Shaping a minibinder for an HK97 gp10 family phage protein

A site built largely from beta strands poses an awkward chemical problem when charged and nonpolar side chains lie close together. A binder gains by covering the nonpolar ones, but it pays for each charge that it strips of water without supplying a partner. The target here, an HK97 gp10 family phage protein from Pseudomonadota, presented such a mixture across its strands and neighbouring loops, and the binder was a helical miniprotein of 65 residues. All structures and outcomes below were computed, so they are plausible predictions that no measurement has confirmed.

Target sequence: MTNAIEQAVEAKRAFGKTVCQRISENIAKLGFSVQTGITLPDFEAAEFSLVTDPYSQSQDLVGYWYNTGKQRIGQIKFHGDGSFYAEYDVVQPHPSKKQFFVEAINAWGQQDNIKTEAKLLDIPQ

Starting binder sequence: QSYAEKVKEALRNGDLGEALIYAFLFFRGDEEIASSAVSHFARAKKEEREKIFDEGVEIFRKKYQ

Computed backbone of the complex, before any changes:
Amino acid sequence: MTNAIEQAVEAKRAFGKTVCQRISENIAKLGFSVQTGITLPDFEAAEFSLVTDPYSQSQDLVGYWYNTGKQRIGQIKFHGDGSFYAEYDVVQPHPSKKQFFVEAINAWGQQDNIKTEAKLLDIPQ
Amino acid sequence: QSYAEKVKEALRNGDLGEALIYAFLFFRGDEEIASSAVSHFARAKKEEREKIFDEGVEIFRKKYQ
């Protein structure tokens, strides 16, 4: 018997890959290069679990992405009502400051309606 | 201006994308709540989004009080 996580992942694989493609397109629009150490979201690389939704108490499928330093750099969440939320962080050294900044790409919506937003955020203290 | 104030200002300005980003930053101490709250108010009608955000704040407060 396929476990509940594997069944949920298979049900969302095609849509999840579409979301990852849309996030990757937003990263490309920012002009970042893979040679600069930026990792694009790969649906198959996410670590999935089932989590109870704090609002509805239904089970959600959540996938997390990590960098090589085990720091979380993104997530994708599928709710039982067919909605989703995803975010993916691109951390860049600031060209003139001794700190880093984050370009956050968010995606949200329903299976047939994906919206994206990219925002530049300072790393909070 | 707090992240919670930024969420409400973005919602009043009709900027859902900005509201989602600040809501995530507000709840980033608990990614389960953050992910759920942003998904719920993104799906909601405009007039209900502030209420849904406030519900998330209350869920967060009760968990970490």

Each mutant was compared with the parent, meaning the best design up to that point, and its edits were carried forward only where stated.

The first mutant carried Ile21Val, and one would have expected it to bind the target about as tightly as the parent. In the binder's second helix, Ile21 had rested against the target's Lys119 and Leu121. Valine, shorter by one carbon, kept Lys119 but no longer reached Leu121, which suggested that this contact contributed little.

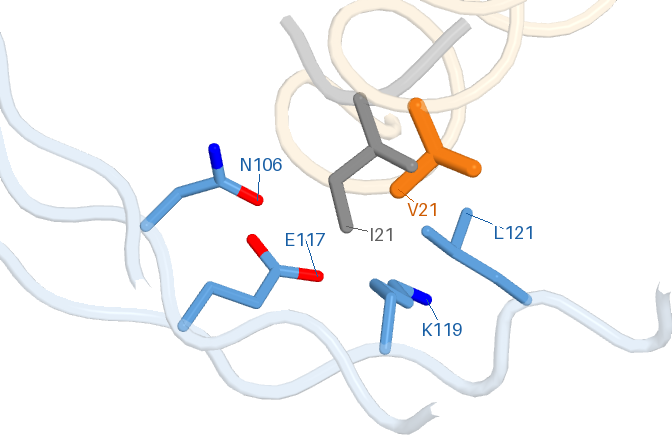
Ile21Val near the target's Lys119 and Leu121, with the old side chain in gray, the new one in orange and target residues in blue. Only one of the repeated predictions is pictured each time, with dashes for its possible hydrogen bonds; the text follows the consensus of the predictions, so the two can differ.

Predicted affinity following Leu25Phe and Ser36Arg turned out far lower. Leu25, in the second helix, had touched the target's Leu121. Ser36, in the third, had hydrogen-bonded to the target's Asp53 while fitting against its loop residues Pro54 and Tyr55. The mutant could not be placed reliably on the target. Arginine can pair with aspartate in principle, but it may have been too long for this space, although the paired edits left the blame unassigned.

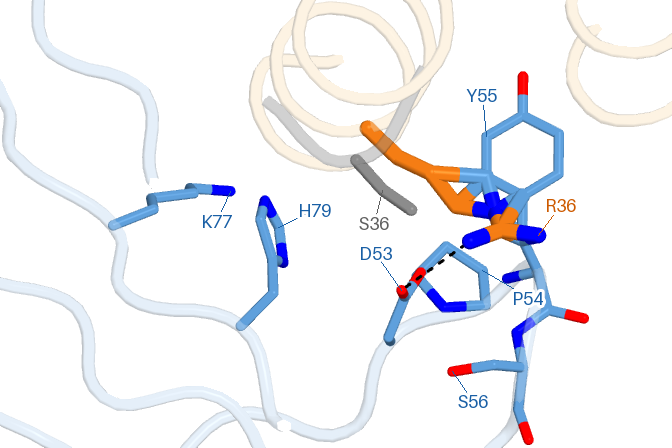
Ser36Arg beside the target's Asp53, Pro54 and Tyr55.

Relative to the parent, Tyr3Phe made the modelled interaction neither appreciably stronger nor weaker. Position 3 lay in the binder's first helix, where neither ring made a lasting contact with the target, so the hydroxyl that was removed apparently had no part in the interface.

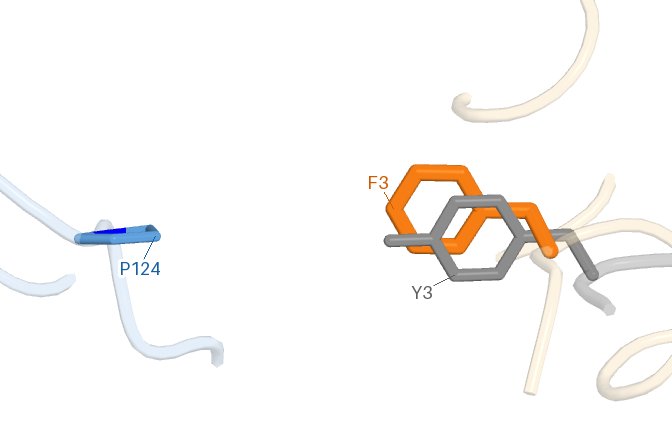
Tyr3Phe with the target's Pro124.

With Leu25Ile present, the binder's hold on the target was predicted to stay much the same. Moving the side chain's branch nearer the backbone cost the contact with the target's Leu121, and the binder's Glu18 also stopped lying against the target's Lys119. As at position 21, a contact with Leu121 seemed dispensable.

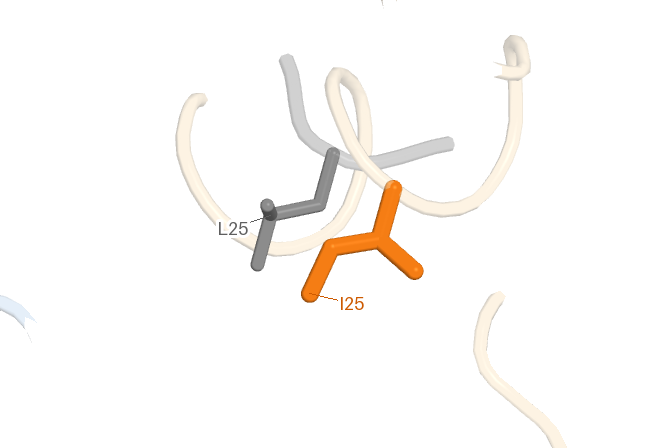
Leu25Ile, with the old binder laid onto the new pose and no target residue near enough to be drawn.

Introduced into the binder, Ser36Lys gave a computed affinity that was severely compromised. No dependable bound arrangement emerged to replace the serine's fit against the target's Asp53, Pro54 and Tyr55. Because this edit stood alone, it showed that a change at position 36 was enough to upset the modelled complex. A complementary charge apparently could not make up for losing a small side chain with a well-placed hydroxyl.

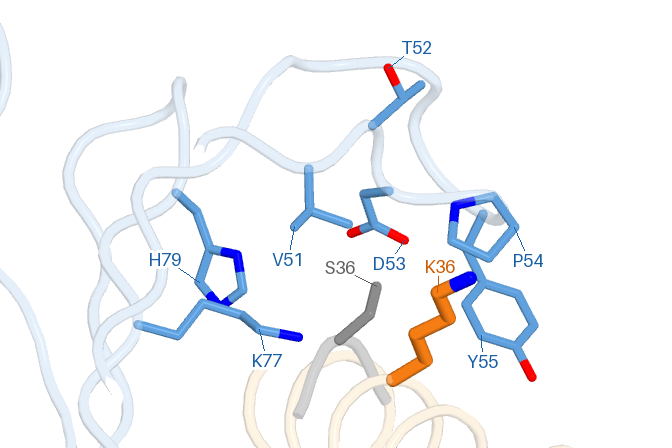
Ser36Lys among the target's Asp53, Pro54, Tyr55, Lys77 and His79.

One would have expected the mutant with Leu16Phe and Arg28Glu to bind more weakly than the parent. Leu16, in the second helix, had leaned on the target's Trp108, whereas Arg28 sat in a binder loop with no consistent partner on the target. The mutant's position was too uncertain for new contacts to be read. Either a bulky ring beside the tryptophan or the reversal of charge could have been responsible.

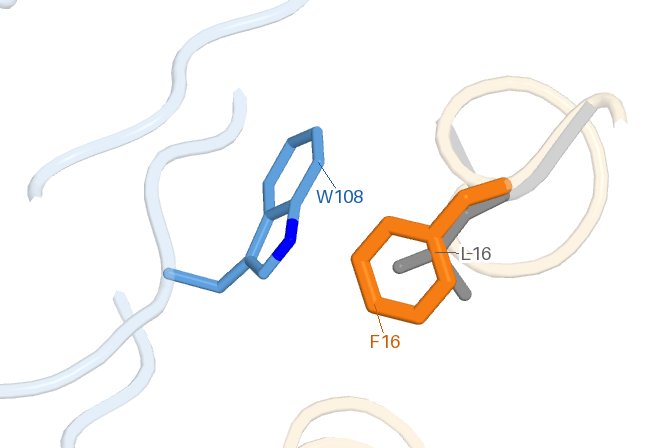
Leu16Phe beside the target's Trp108, with the mutant laid onto the parent's pose.

Computed affinity following Phe24Tyr and Val38Leu turned out essentially unchanged. Phe24, in the second helix, had lain against the target's Glu87, but tyrosine found no regular contact. In the third helix, Leu38 met the target's Tyr85 as valine had. The binder's Glu18 also lost its packing and salt bridge with the target's Lys119. These losses were probably minor, unless one edit offset the other.

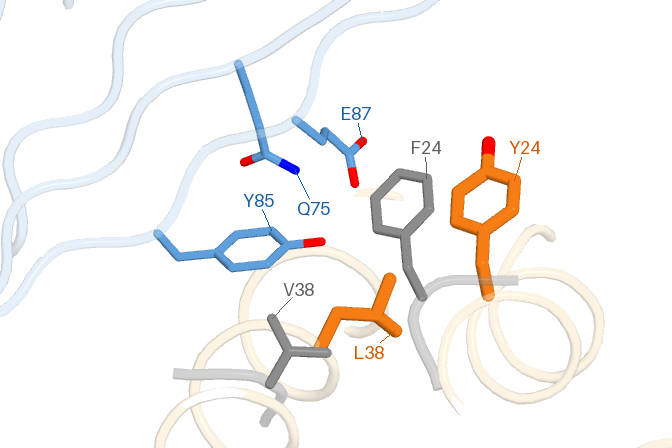
Phe24Tyr and Val38Leu with the target's Gln75, Tyr85 and Glu87.

Relative to the parent, Gly17Val and Glu31Arg together made the predicted interaction stronger. Gly17, in the second helix, had only grazed the target's Trp108 and Glu117, whereas valine supplied a side chain that settled against its Asn106, Glu117 and Lys119. In the third helix, Glu31 had formed a salt bridge with the target's Arg72, and arginine paired instead with the target's strand residues Glu87 and Asp89. The binder's Ser35 gained a hydrogen bond to Glu87 as well.

In exchange, the binder's Glu18 no longer packed against the target's Lys119, and the binder's Arg43 gave up a salt bridge to the target's Asp81. Filling an empty space and pairing with an acidic patch were both plausible gains, but this mutant could not separate them. It became the parent, carrying both edits forward.

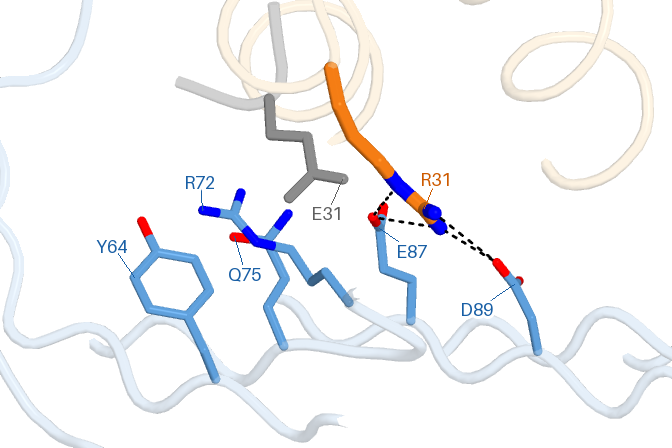
Glu31Arg with the target's Arg72, Gln75, Glu87 and Asp89.

With Ser36Phe present, the binder's hold was expected to loosen greatly. Phenylalanine had no hydroxyl to offer the target's Asp53, and it put a large ring where serine had fitted against Pro54 and Tyr55. No credible complex was obtained. Since this side chain was neutral, the trouble at position 36 seemed to go beyond positive charge.

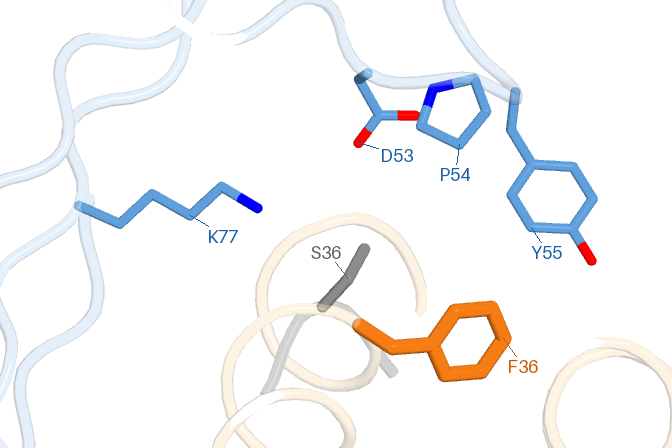
Ser36Phe beside the target's Asp53, Pro54, Tyr55 and Lys77.

Introduced together, Ser36Tyr and Phe53Tyr gave a predicted affinity that was sharply reduced. The binder's Phe53, in the fourth helix, had only brushed the target's Tyr55, and the mutant's own contacts could not be established. Position 36 was the likelier culprit, given the single edits there. Tyrosine retained a hydroxyl, but at the far end of a ring, where it presumably could not reproduce serine's bond to the target's Asp53.

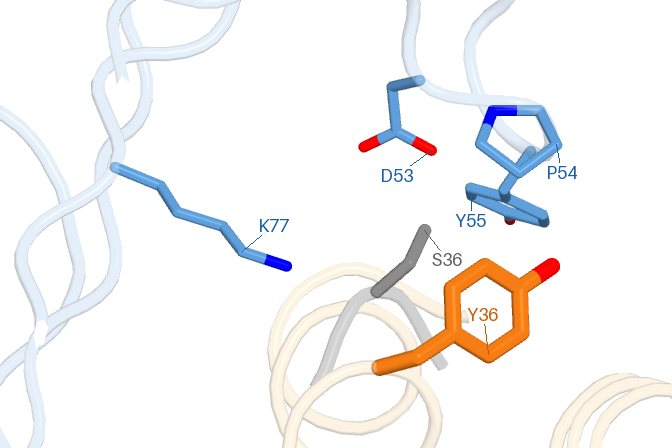
Ser36Tyr with the target's Asp53, Pro54, Tyr55 and Lys77.

One would have expected the Arg31Lys mutant to bind more weakly than the parent. Lysine kept the positive charge but lost the salt bridges to the target's Glu87 and Asp89, lying against its Arg72 instead. The binder's Ser35 lost its bond to Glu87, and the return of the bridge from the binder's Arg43 to the target's Asp81 did not compensate. Arginine's broad, flat guanidinium group can span neighbouring carboxylates more readily than lysine's compact amino group, which probably explained the preference.

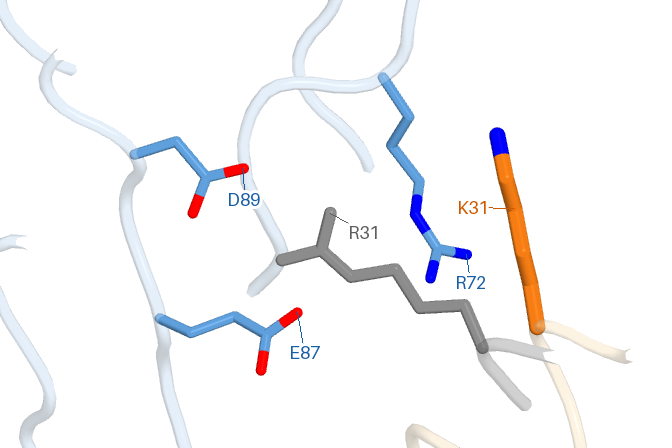
Arg31Lys with the target's Arg72, Glu87 and Asp89.

Modelled affinity following Ser35Thr and Ser36His turned out much lower. These adjacent serines had supplied hydrogen bonds from the third helix, Ser35 to the target's Gln75 and Glu87, and Ser36 to its Asp53. With both enlarged, the binder found no well-defined position. The result fitted a size limit at position 36, but left open whether threonine alone would have been tolerated at 35.

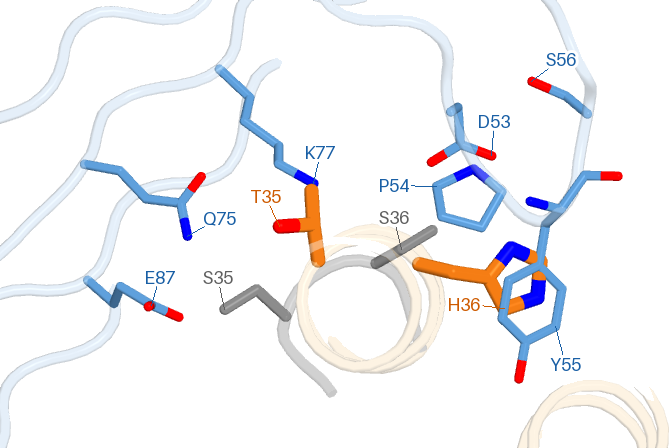
Ser36His and Ser35Thr near the target's Asp53, Tyr55, Gln75 and Glu87, with the mutant laid onto the parent's pose.

Relative to the parent, Ala42Ser made the computed interaction weaker. Both side chains sat against the target's Trp108 from the third helix, so the contacts alone did not explain the loss. One possibility was that the added hydroxyl gave up water beside the indole ring without gaining a hydrogen bond, a cost that a methyl group avoids.

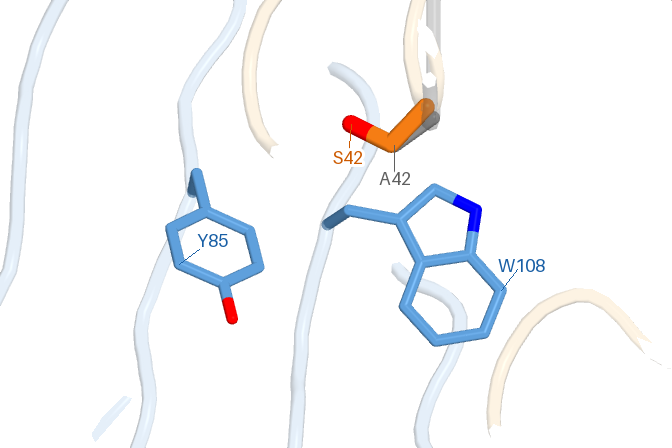
Ala42Ser beside the target's Tyr85 and Trp108.

With Phe53Val present, the binder's hold was predicted to loosen. The glancing contact with the target's Tyr55 disappeared, while the binder's Arg43 regained its salt bridge to the target's Asp81. So small a change at the interface hardly accounted for the outcome. The phenyl ring may instead have supported the packing of the binder's own helices.

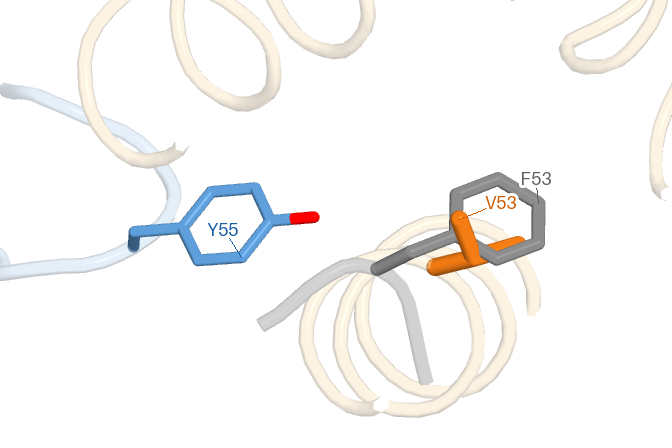
Phe53Val near the target's Tyr55.

Introduced into the binder, Arg43Glu and Ile52Gly gave a modelled affinity that was badly compromised. Arg43, in the third helix, had rested on the target's His79. Ile52, in the fourth, had held the target's Tyr55 through both packing and a backbone hydrogen bond. The mutant yielded no trustworthy placement. Glutamate may have been repelled by the target's Asp81, while glycine removed a nonpolar side chain and tends to destabilize helices, so either edit could have done the damage.

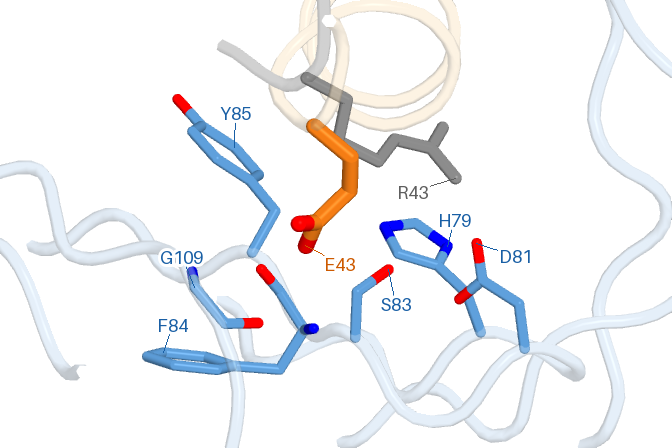
Arg43Glu near the target's His79, Asp81 and Ser83, with the mutant laid onto the parent's pose.

One would have expected the Leu20Arg mutant to bind far more tightly than the parent. There, Leu20 of the second helix had pressed against the target's Glu87, offering only hydrocarbon to a charged group. Arginine kept that packing and added salt bridges to the target's Glu87 and Asp89. It also lay along the target's Asn106 and hydrogen-bonded to that residue and to the backbone of Ile105. Nearby, the binder's Ile21 gained contact with the target's Ile123.

The likely lesson was that this part of the target suited a side chain able both to cover it and to satisfy its polar groups. Leu20Arg was carried forward into the new parent, where Arg20 and Arg31 engaged the same acidic patch from different helices.

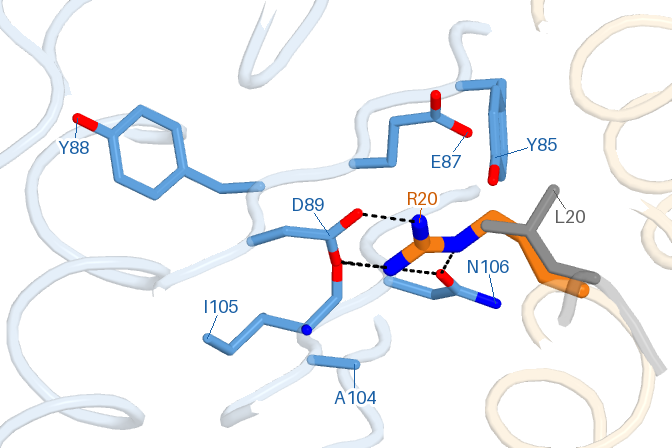
Leu20Arg among the target's Tyr85, Glu87, Asp89, Ile105 and Asn106.

Predicted affinity following Glu32Asn turned out about the same. Glu32, in the third helix, had merely skimmed the target's Val51, Pro54, Tyr64 and Arg72, and asparagine stayed loosely in touch with all but Val51. Neither length nor charge seemed to count for much in this exchange.

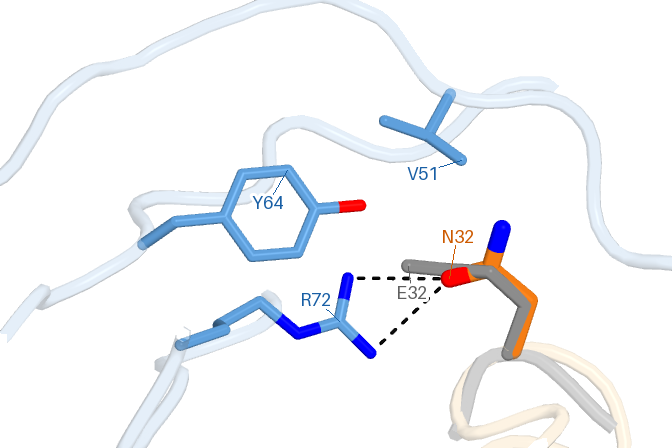
Glu32Asn with the target's Val51, Tyr64 and Arg72.

Relative to the parent, Val38Ala made the modelled interaction stronger. Alanine still touched the target's Tyr85, as valine had. Elsewhere, the binder's Arg31 gained a hydrogen bond to the backbone of the target's Arg72, while the binder's Leu16 lost a backbone hydrogen bond to the target's Asn106. The smaller side chain may have let the helix settle more favorably. This was not a simple size rule, since leucine had been tolerated here, albeit alongside Phe24Tyr and before Arg20 and Arg31 were present. The mutant became the parent.

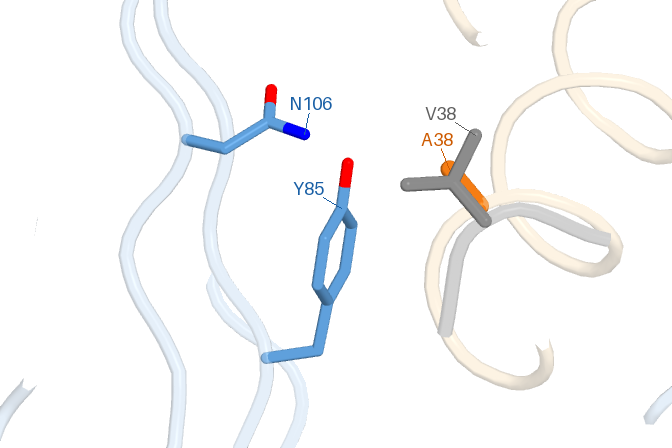
Val38Ala beside the target's Tyr85 and Asn106.

With Ile52Val present, the binder's hold was expected to remain about as firm. Valine preserved both the packing and the backbone hydrogen bond with the target's Tyr55, although the binder's Arg20 lost a hydrogen bond to the target's Tyr85. A slightly smaller branched side chain seemed adequate, but it brought no advantage and was not kept.

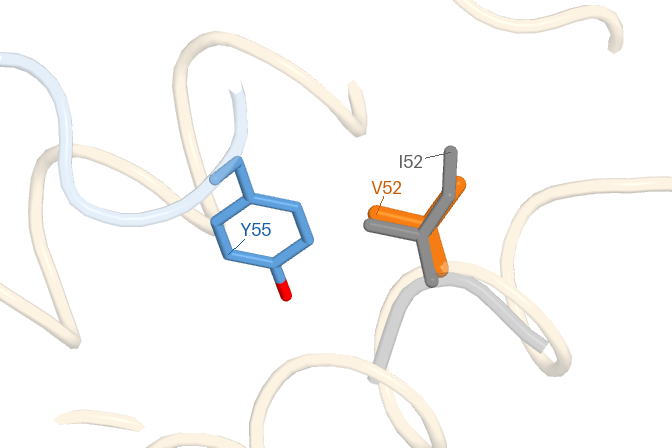
Ile52Val beside the target's Tyr55.

The best design of the series therefore combined Gly17Val, Leu20Arg, Glu31Arg and Val38Ala. It was predicted to bind far better than the starting design, and its interface was modelled with confidence.

Final binder sequence: QSYAEKVKEALRNGDLVEARIYAFLFFRGDREIASSAASHFARAKKEEREKIFDEGVEIFRKKYQ

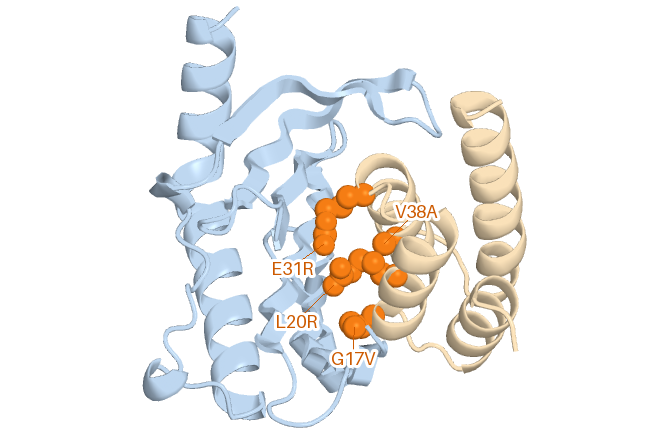
The whole final complex, with the target in pale blue, the binder in pale orange and the side chains that differ from the start as orange spheres.

Taken together, the predictions favored a binder that met the target's Glu87 and Asp89 with arginines at positions 20 and 31, supported by hydrogen bonds from its Ser35. They favored small side chains along the third helix, with serine at 36 against the target's Asp53, Pro54 and Tyr55, alanine at 38 against its Tyr85, and alanine at 42 against its Trp108. Nonpolar residues completed the preferred binder: leucine at 16 by the target's Trp108, valine at 17 by its Asn106, Glu117 and Lys119, isoleucine or valine at 52 on its Tyr55, and phenylalanine at 53. Of these, positions 16 and 17 were never tested alone.

Modest changes at binder positions 3, 21, 25 and 32 made little predicted difference. The predictions argued against leucine at 20, lysine at 31, serine at 42, valine at 53, and glutamate at 43 combined with glycine at 52. Most consistently, they argued against any large side chain in place of Ser36, whether charged or aromatic.